The target is a DUF3343 domain-containing protein from Chloroflexota.

Target sequence: MESLYGVVLFHSTSHTLRAEKVLQKAGISCKLIPVPRHLSSDCGVCLRIKRADKEVVRRVLEAARLEIEGVHEI

Starting binder, a nanobody numbered sequentially along its chain: QVQLQESGGGLVQAGGSLRLSCAKSGRTEGILAAGWFRQAPGKEREFVAAINFITDKTNYADSVKGRFTILRDKGMNTAYLQMNSLEPEDTAVYYCAASESLRLTEEYFDFWGQGTQVTVSS

Predicted structure:
């Protein structure tokens, strides 16, 4: 089921890197990837997450007061 | 940096109750879990209870199940340990701990209070 992913978009590379650290410390699997071509973002990188983790990721990033630009299924 | 302050320790007779409190202050963003650990003289520190602030899942050491309850406030800033039916073997220094992980094992708790003494007399 590795094809069941989402991506989290951020307002800057700095936000994306901080979010990666937050999710890694939380124990959530994620990978820094280029933003998919069909999506628009303020920066060129995003985090790939498991689709099933979408809601827990939102809550974890909210607890860290890390604003996201969007979340998309791919 | 997050700071942890325990309160509520003291001397109590066997069968009695105490409630420990752990207040977080300072930089608290990203804290996802709280836990209580204890260390009796001459023993290793041991897990007592933990709560995940994201899911509200709790976990307890077998030795305290049914007697101790971990609770939290609405804002994720304070954790409590309600200790009922206390026994002399519960005598220890109790430490509050905090984690930036959803996991609840000791290696994931990076922030620790100074501890509060709980003494249970017979």
């Amino acid at each position: 089921m590795e094809s069941l992913y989402g991506v989290v978009l951020f307002h800057s590379t700095s936000h994306t890197l901080r979010a990666e650290k937050v999710l890694q410390k939380a124990g959530i699997s994620c990978k820094l990837i280029p933003v998919p071509r069909h999506l628009s973002s303020d920066c060129g990188v995003c985090l790939r997450i498991k689709r099933a983790d979408k809601e827990v990721v939102r809550r974890v990033l909210e607890a860290a007061r890390l604003e996201i630009e969007g979340v998309h299924e791919i | 940096q997050v700071q942890l302050q325990e309160s509520g320790g003291g001397l109590v007779q066997a069968g009695g109750s105490l409630r420990l409190s752990c207040a977080k202050s300072g930089r608290t963003e990203g804290i996802l879990a709280a836990g209580w650990f204890r260390q009796a003289p001459g023993k290793e520190r041991e897990f007592v209870a933990a709560i995940n602030f994201i899911t509200d899942k709790t976990n307890y050491a077998d030795s305290v199940k049914g007697r101790f309850t971990i609770l939290r406030d609405k804002g994720m800033n304070t954790a409590y340990l309600q200790m009922n039916s206390l026994e002399p073997e519960d005598t220890a220094v109790y430490y509050c701990a905090a984690s930036e992980s959803l996991r609840l094992t000791e290696e994931y708790f990076d922030f620790w209070g100074q501890g509060t003494q709980v003494t249970v007399s017979s």

All effects on binding are estimated from computed structures, and none has been tested by experiment.

Step 1. How would p.Ser101Ala/p.Leu102Val change the binder's engagement with the target?

Prediction: It weakens engagement greatly. In the starting design, the first parent, both residues lie in the binder's CDR3 loop. Ser101 grazes target Lys25 and Ala26, while Leu102 forms a backbone-to-backbone hydrogen bond with Ala26 and rests against Ala26 and Ile28. The variant has no reliable modeled placement on the target. Alanine lacks the hydroxyl and valine has less reach, but their effects cannot be separated here. The parent stays.

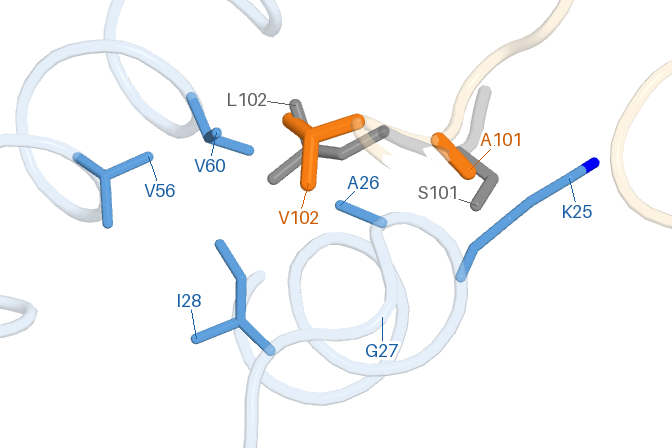
Close-up of p.Ser101Ala/p.Leu102Val with target Lys25, Ala26, Ile28 and Val60; in the close-ups, old side chains are gray, new ones orange and target residues blue. Here and below, any dashes link polar atoms that lie close in one sampled model; the text counts only contacts that most of the models share.

Step 2. If you tried p.Ser101Gly in the binder, what outcome for binding would you anticipate?

Prediction: A steep decline. Binder Ser101 only brushes target Lys25 and Ala26, yet removing its side chain leaves the docking uncertain. Such light contact does not explain the loss. Serine may help shape CDR3 between Glu100 and Leu102, which both engage the target, and flexible glycine could loosen that stretch. The replacement is dropped.

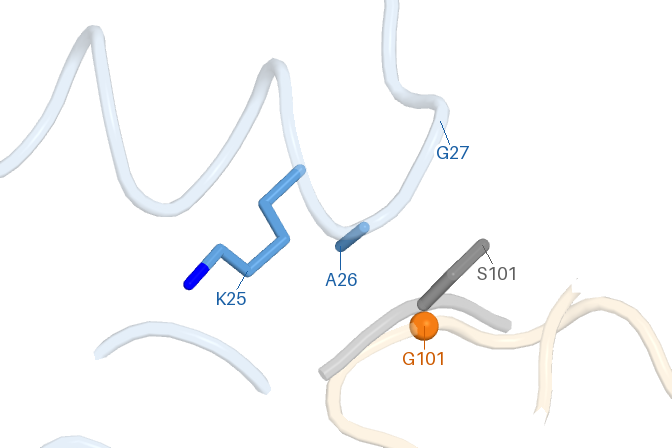
Position 101 with p.Ser101Gly, beside target Lys25, Ala26 and Gly27.

Step 3. I'm curious: does p.Gly30Asn leave the target bound more firmly than the parent does?

Prediction: No, far less firmly. Gly30, in the binder's CDR1, makes a backbone-to-backbone hydrogen bond with Ala63 in a target helix. With asparagine, no dependable arrangement of the complex emerges. Having no side chain, glycine probably allows a close approach or a backbone bend that asparagine cannot match. Gly30 is retained.

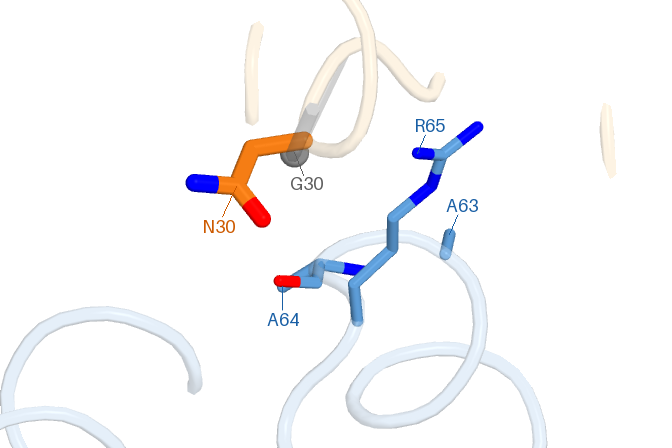
The p.Gly30Asn variant overlaid on the parent's pose, near target Ala63, Ala64 and Arg65.

Step 4. Does p.Leu32Ile/p.Ser101Phe reduce binding to the target?

Prediction: Yes, it reduces it sharply. Binder Leu32, in CDR1, lies against the nonpolar target residues Ala26 and Val60, and Ser101 sits at the edge of Lys25 and Ala26. The variant cannot be placed with confidence. Isoleucine keeps leucine's size and greasy character, whereas phenylalanine adds a large ring that might crowd the target, though this pair cannot establish which matters. The parent is unchanged.

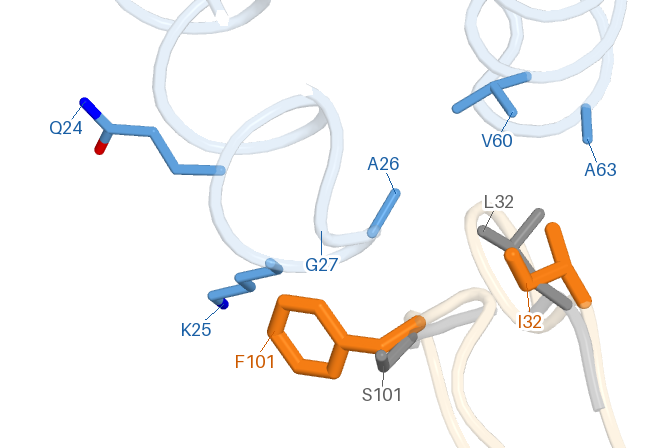
The p.Leu32Ile/p.Ser101Phe variant superposed on the parent's pose, with target Lys25, Ala26, Val60 and Ala63.

Step 5. Tell me if p.Leu102Tyr compromises binding.

Prediction: Yes, binding is severely compromised. Binder Leu102 combines a backbone hydrogen bond to target Ala26 with nonpolar contact against Ala26 and Ile28. With tyrosine, the model finds no trustworthy binding mode. A long, flat ring with a polar tip may be unable to nestle there while keeping the backbones paired. Leucine stays.

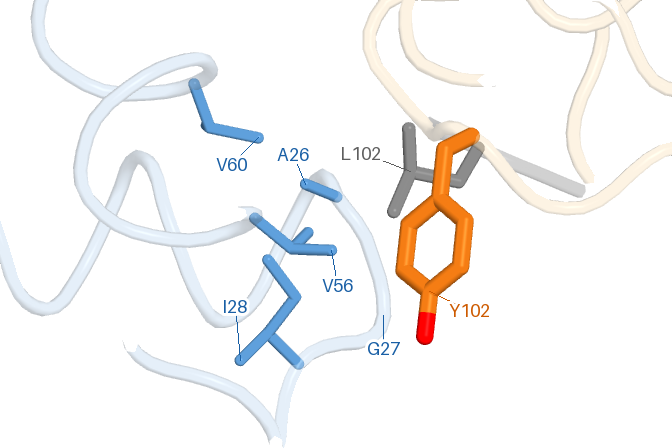
A view of p.Leu102Tyr among target Ala26, Ile28, Val56 and Val60.

Step 6. Does the binder bind the target better with p.Glu29Asp/p.Leu102Tyr?

Prediction: No, much worse. Glu29, in the binder's CDR1, leans on target Ala64 and Arg65 and forms a salt bridge with Arg65. Aspartate keeps the charge on a shorter arm, but the docking is again unresolved. Since Tyr102 alone already produces a large loss, this says little about Asp29 except that it offers no rescue. Neither replacement is kept.

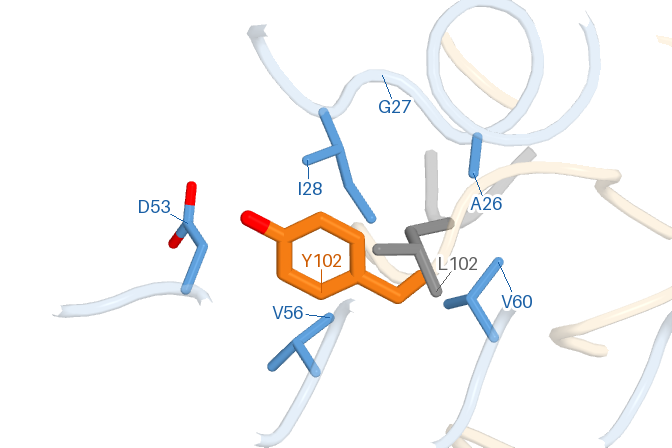
The p.Leu102Tyr replacement with target Ala26, Ile28, Asp53, Val56 and Val60.

Step 7. How would p.Ile54Gln change the binder's engagement with the target?

Prediction: It weakens engagement markedly. Binder Ile54, in CDR2, sits against Arg59 and Val60 of a target helix, and its backbone hydrogen-bonds to Arg59. The glutamine variant has no well-defined position on the target. Valine and the hydrocarbon stem of arginine offer a greasy surface, which plausibly suits isoleucine better than a flexible polar amide. The parent stands.

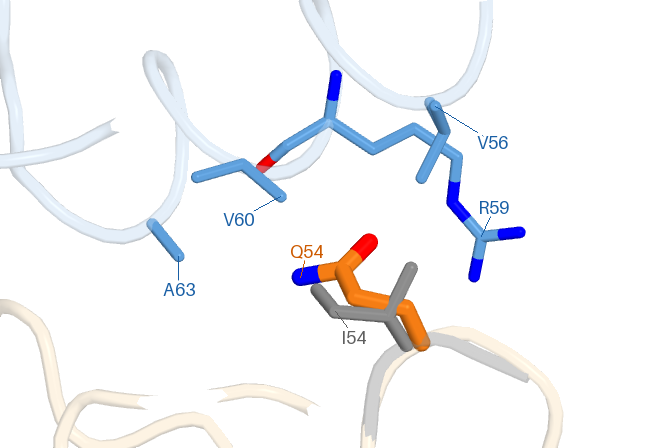
The p.Ile54Gln variant laid over the parent's pose, with target Val56, Arg59, Val60 and Ala63.

Step 8. What outcome for binding would you anticipate from p.Ile54Val/p.Glu100Asp?

Prediction: A large decline. In the parent, Ile54 covers target Arg59 and Val60, and Glu100 in CDR3 forms a salt bridge with target Lys25. Each replacement preserves the chemistry but removes a carbon, and together they leave no convincing modeled complex. Lost reach at either site, or both, could be responsible. The pair is set aside.

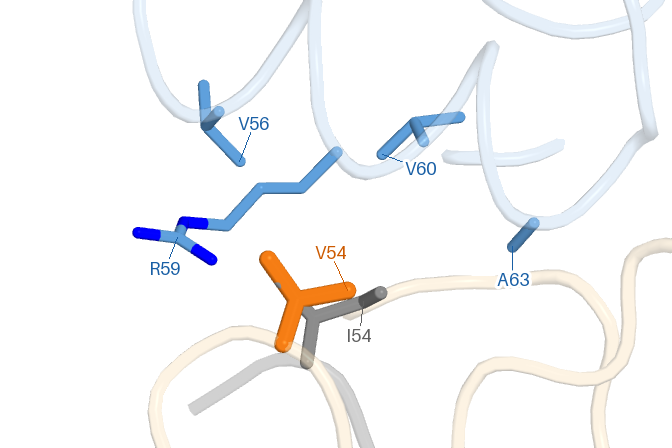
The p.Ile54Val replacement facing target Val56, Arg59, Val60 and Ala63.

Step 9. I'd appreciate your insight: is the target bound more firmly with p.Arg103Lys/p.Tyr108Phe than with the parent?

Prediction: Yes, more firmly. Both positions belong to the binder's CDR3. Arg103 skims target Ala26, whereas Lys103 makes no lasting target contact, and neither does tyrosine or phenylalanine at 108. These contacts do not explain the gain. Trading a bulky charged group for a smaller one and removing a hydroxyl might let the loop settle differently, but neither can be credited alone. This variant becomes the parent.

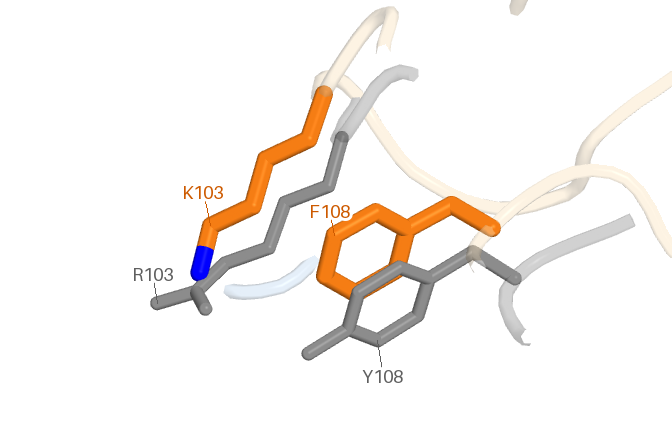
Close-up of p.Arg103Lys/p.Tyr108Phe, with no target residue near enough to be drawn.

Step 10. Does p.Glu100Asp reduce binding to the target?

Prediction: Yes, it reduces it. Binder Glu100 lies along target Lys25 and forms a salt bridge with it, and Asp100 keeps both interactions. The contacts therefore give no direct explanation, although the shorter side chain may meet the lysine with more strain. Glu100 remains.

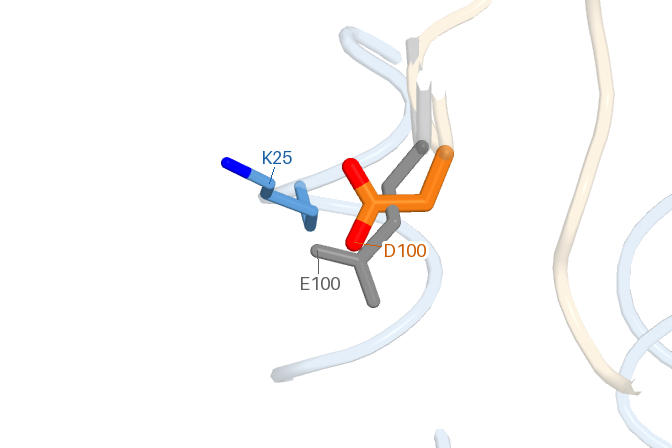
The p.Glu100Asp replacement opposite target Lys25.

Step 11. Tell me whether p.Leu102Ile compromises binding.

Prediction: Yes, and badly. In this parent, Leu102 keeps its backbone bond to target Ala26 and touches Ala26, Ile28 and Val60. Isoleucine is just as large and similarly nonpolar, yet the binder's placement becomes unreliable. It branches right next to the backbone, which suggests that this site needs leucine's particular shape as well as its greasiness. The replacement is discarded.

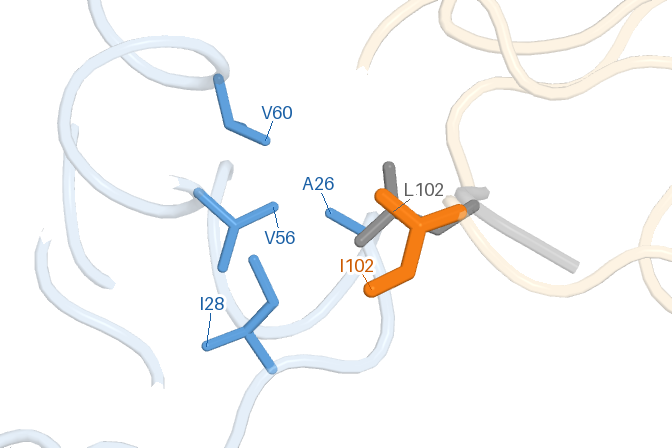
Position 102 with p.Leu102Ile, surrounded by target Ala26, Ile28, Val56 and Val60.

Step 12. Does the binder bind the target better with p.Leu32Ile?

Prediction: Yes, better. Binder Leu32 presses on target Ala26 and Val60, while Ile32 only lightly touches those residues and Ala63. Elsewhere, the binder's framework residue Met76 gains contact with Ala63, and Leu102 shifts from Val60 to Val56. The benefit may come from letting the wider interface reseat itself. This also points to Phe101 as the likely problem in step 4, although the parent differs. Ile32 is carried forward.

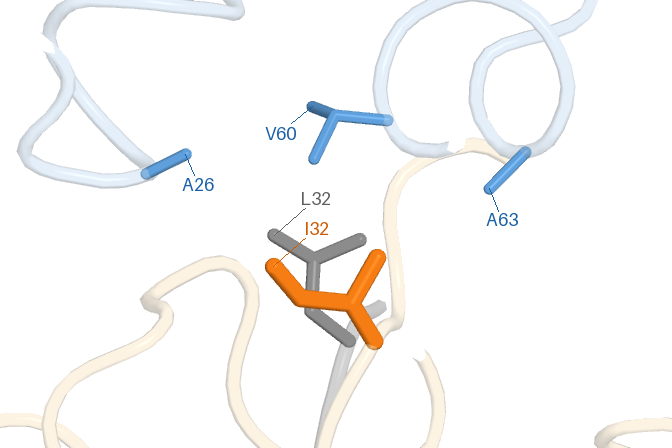
A view of p.Leu32Ile beside target Ala26, Val60 and Ala63.

Step 13. How would p.Leu102His change the binder's engagement with the target?

Prediction: It weakens engagement drastically. Binder Leu102 now nestles against target Ala26, Ile28 and Val56, with its backbone bond to Ala26 intact. The histidine variant yields no credible docking. Its flat, polar ring seems a poor match for this hydrocarbon patch, consistent with the shape preference suggested by tyrosine and isoleucine. The parent is kept.

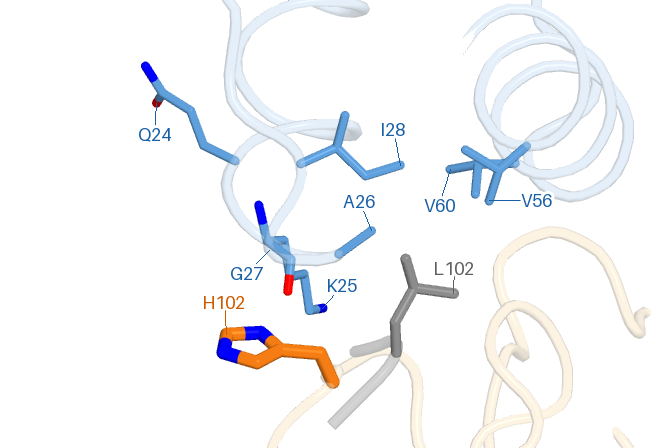
The p.Leu102His replacement with target Ala26, Ile28, Val56 and Val60.

Step 14. If you tried p.Ile32Met/p.Leu102Val, what would you expect for binding?

Prediction: A major decline. Binder Ile32 grazes target Ala26, Val60 and Ala63, while Leu102 fills the neighboring nonpolar patch. With both replaced, the model cannot settle on a complex. Valine branches next to the backbone, like the isoleucine of step 11, making it a plausible cause, but the longer, flexible methionine may contribute too. Neither is adopted.

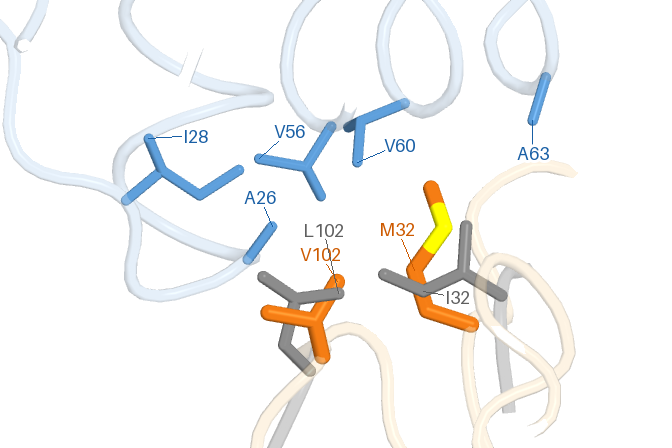
Close-up of p.Ile32Met/p.Leu102Val with target Ala26, Ile28, Val56, Val60 and Ala63.

Step 15. I wonder, does p.Ile32Gln/p.Ser101Phe hold the target more firmly than the parent does?

Prediction: No, much less firmly. The parent's Ile32 and Ser101 touch the target only lightly, the first at Ala26, Val60 and Ala63, the second at Lys25 and Ala26. The variant's position on the target is uncertain. Glutamine brings a polar group to a nonpolar surface, and phenylalanine adds bulk as in step 4, so either could be responsible. The parent carries on.

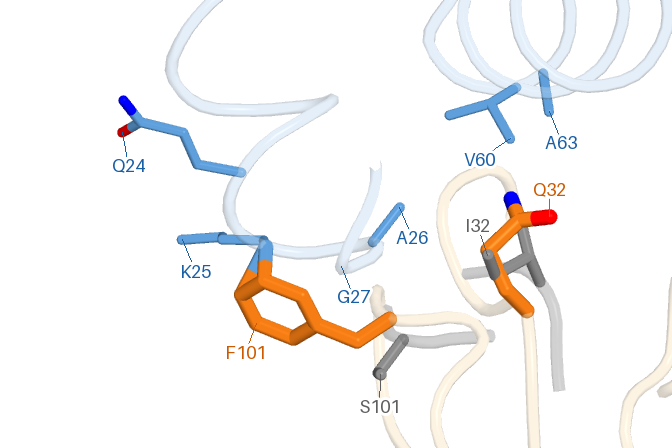
The p.Ile32Gln/p.Ser101Phe variant overlaid on the parent's pose, with target Lys25, Ala26, Val60 and Ala63.

Step 16. Does p.Asn52Ser reduce binding to the target?

Prediction: No, it increases it greatly. Position 52 lies in the binder's CDR2, and neither asparagine nor serine makes steady contact with the target, so direct contacts do not account for the gain. The smaller serine may help the loop present nearby Ile54 to target Arg59 and Val60. This variant is the new parent.

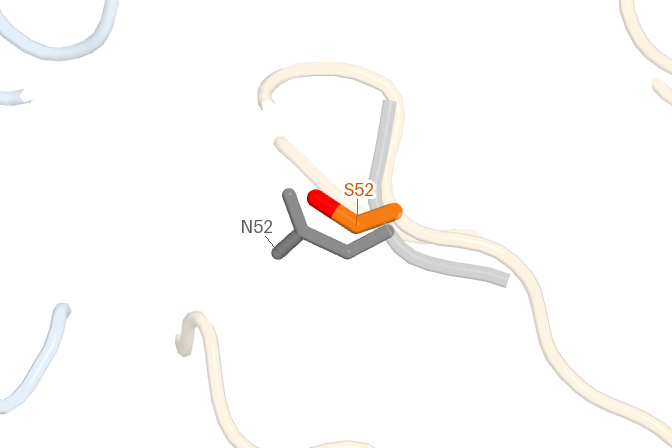
Close-up of p.Asn52Ser, with no target residue within drawing range.

Step 17. Tell me if p.Glu100Asp compromises binding in this parent.

Prediction: Yes, binding is heavily compromised. Binder Glu100 both rests on target Lys25 and forms a salt bridge with it. Asp100 still touches the lysine but loses the bridge, which it kept in step 10. That may explain the larger penalty here, and both steps suggest that glutamate's extra length suits the distance. The parent stays.

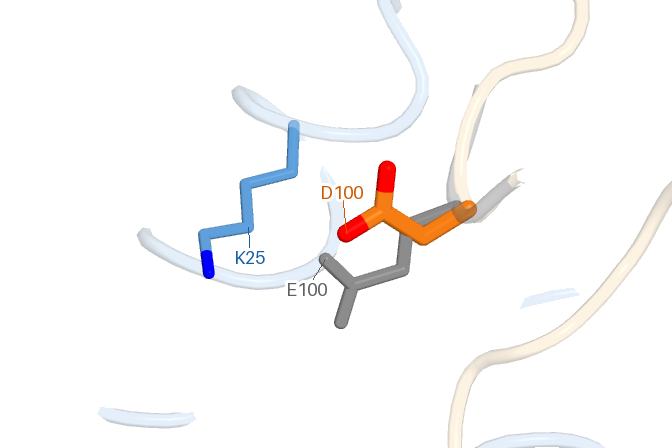
Position 100 with p.Glu100Asp, next to target Lys25.

The best design overall comes from step 16 and carries p.Leu32Ile/p.Asn52Ser/p.Arg103Lys/p.Tyr108Phe. It is predicted to bind far better than the starting design, with a confidently modeled interface.

Final sequence: QVQLQESGGGLVQAGGSLRLSCAKSGRTEGIIAAGWFRQAPGKEREFVAAISFITDKTNYADSVKGRFTILRDKGMNTAYLQMNSLEPEDTAVYYCAASESLKLTEEFFDFWGQGTQVTVSS

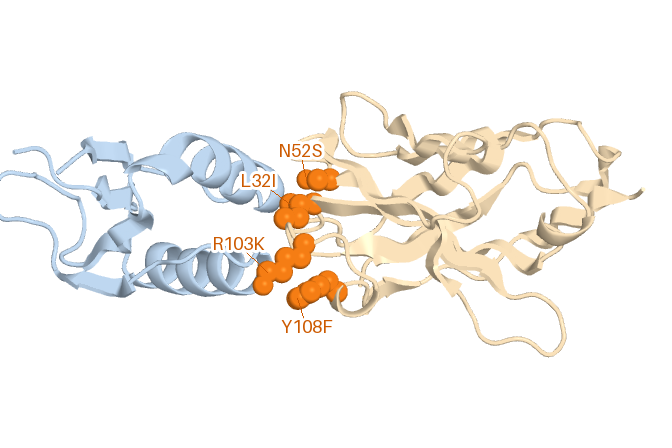
The whole final complex, with the target pale blue, the binder pale orange and the side chains that differ from the start as orange spheres.

For this target, the predictions favor a binder that covers a largely helical, nonpolar patch and pairs acids with its basic residues. Binder Glu29 and Glu100 form salt bridges with target Arg65 and Lys25, respectively. Position 100 prefers glutamate's reach, while the preference at 29 is not isolated. Gly30 brings the binder's backbone to target Ala63, and Ile54 supplies a nonpolar side chain for target Arg59 and Val60. Leu102 bonds through its backbone to target Ala26 and fits against Ile28 and Val56.

The predictions argue against asparagine at binder position 30, glutamine at 54, aspartate at 100, and tyrosine, histidine or even isoleucine at 102. They also favor keeping Ser101, since glycine there fares poorly, as does every combination containing alanine or phenylalanine at that position. The modeled gains come from conservative replacements that touch the target lightly or not at all: Ile32, Ser52, and Lys103 together with Phe108.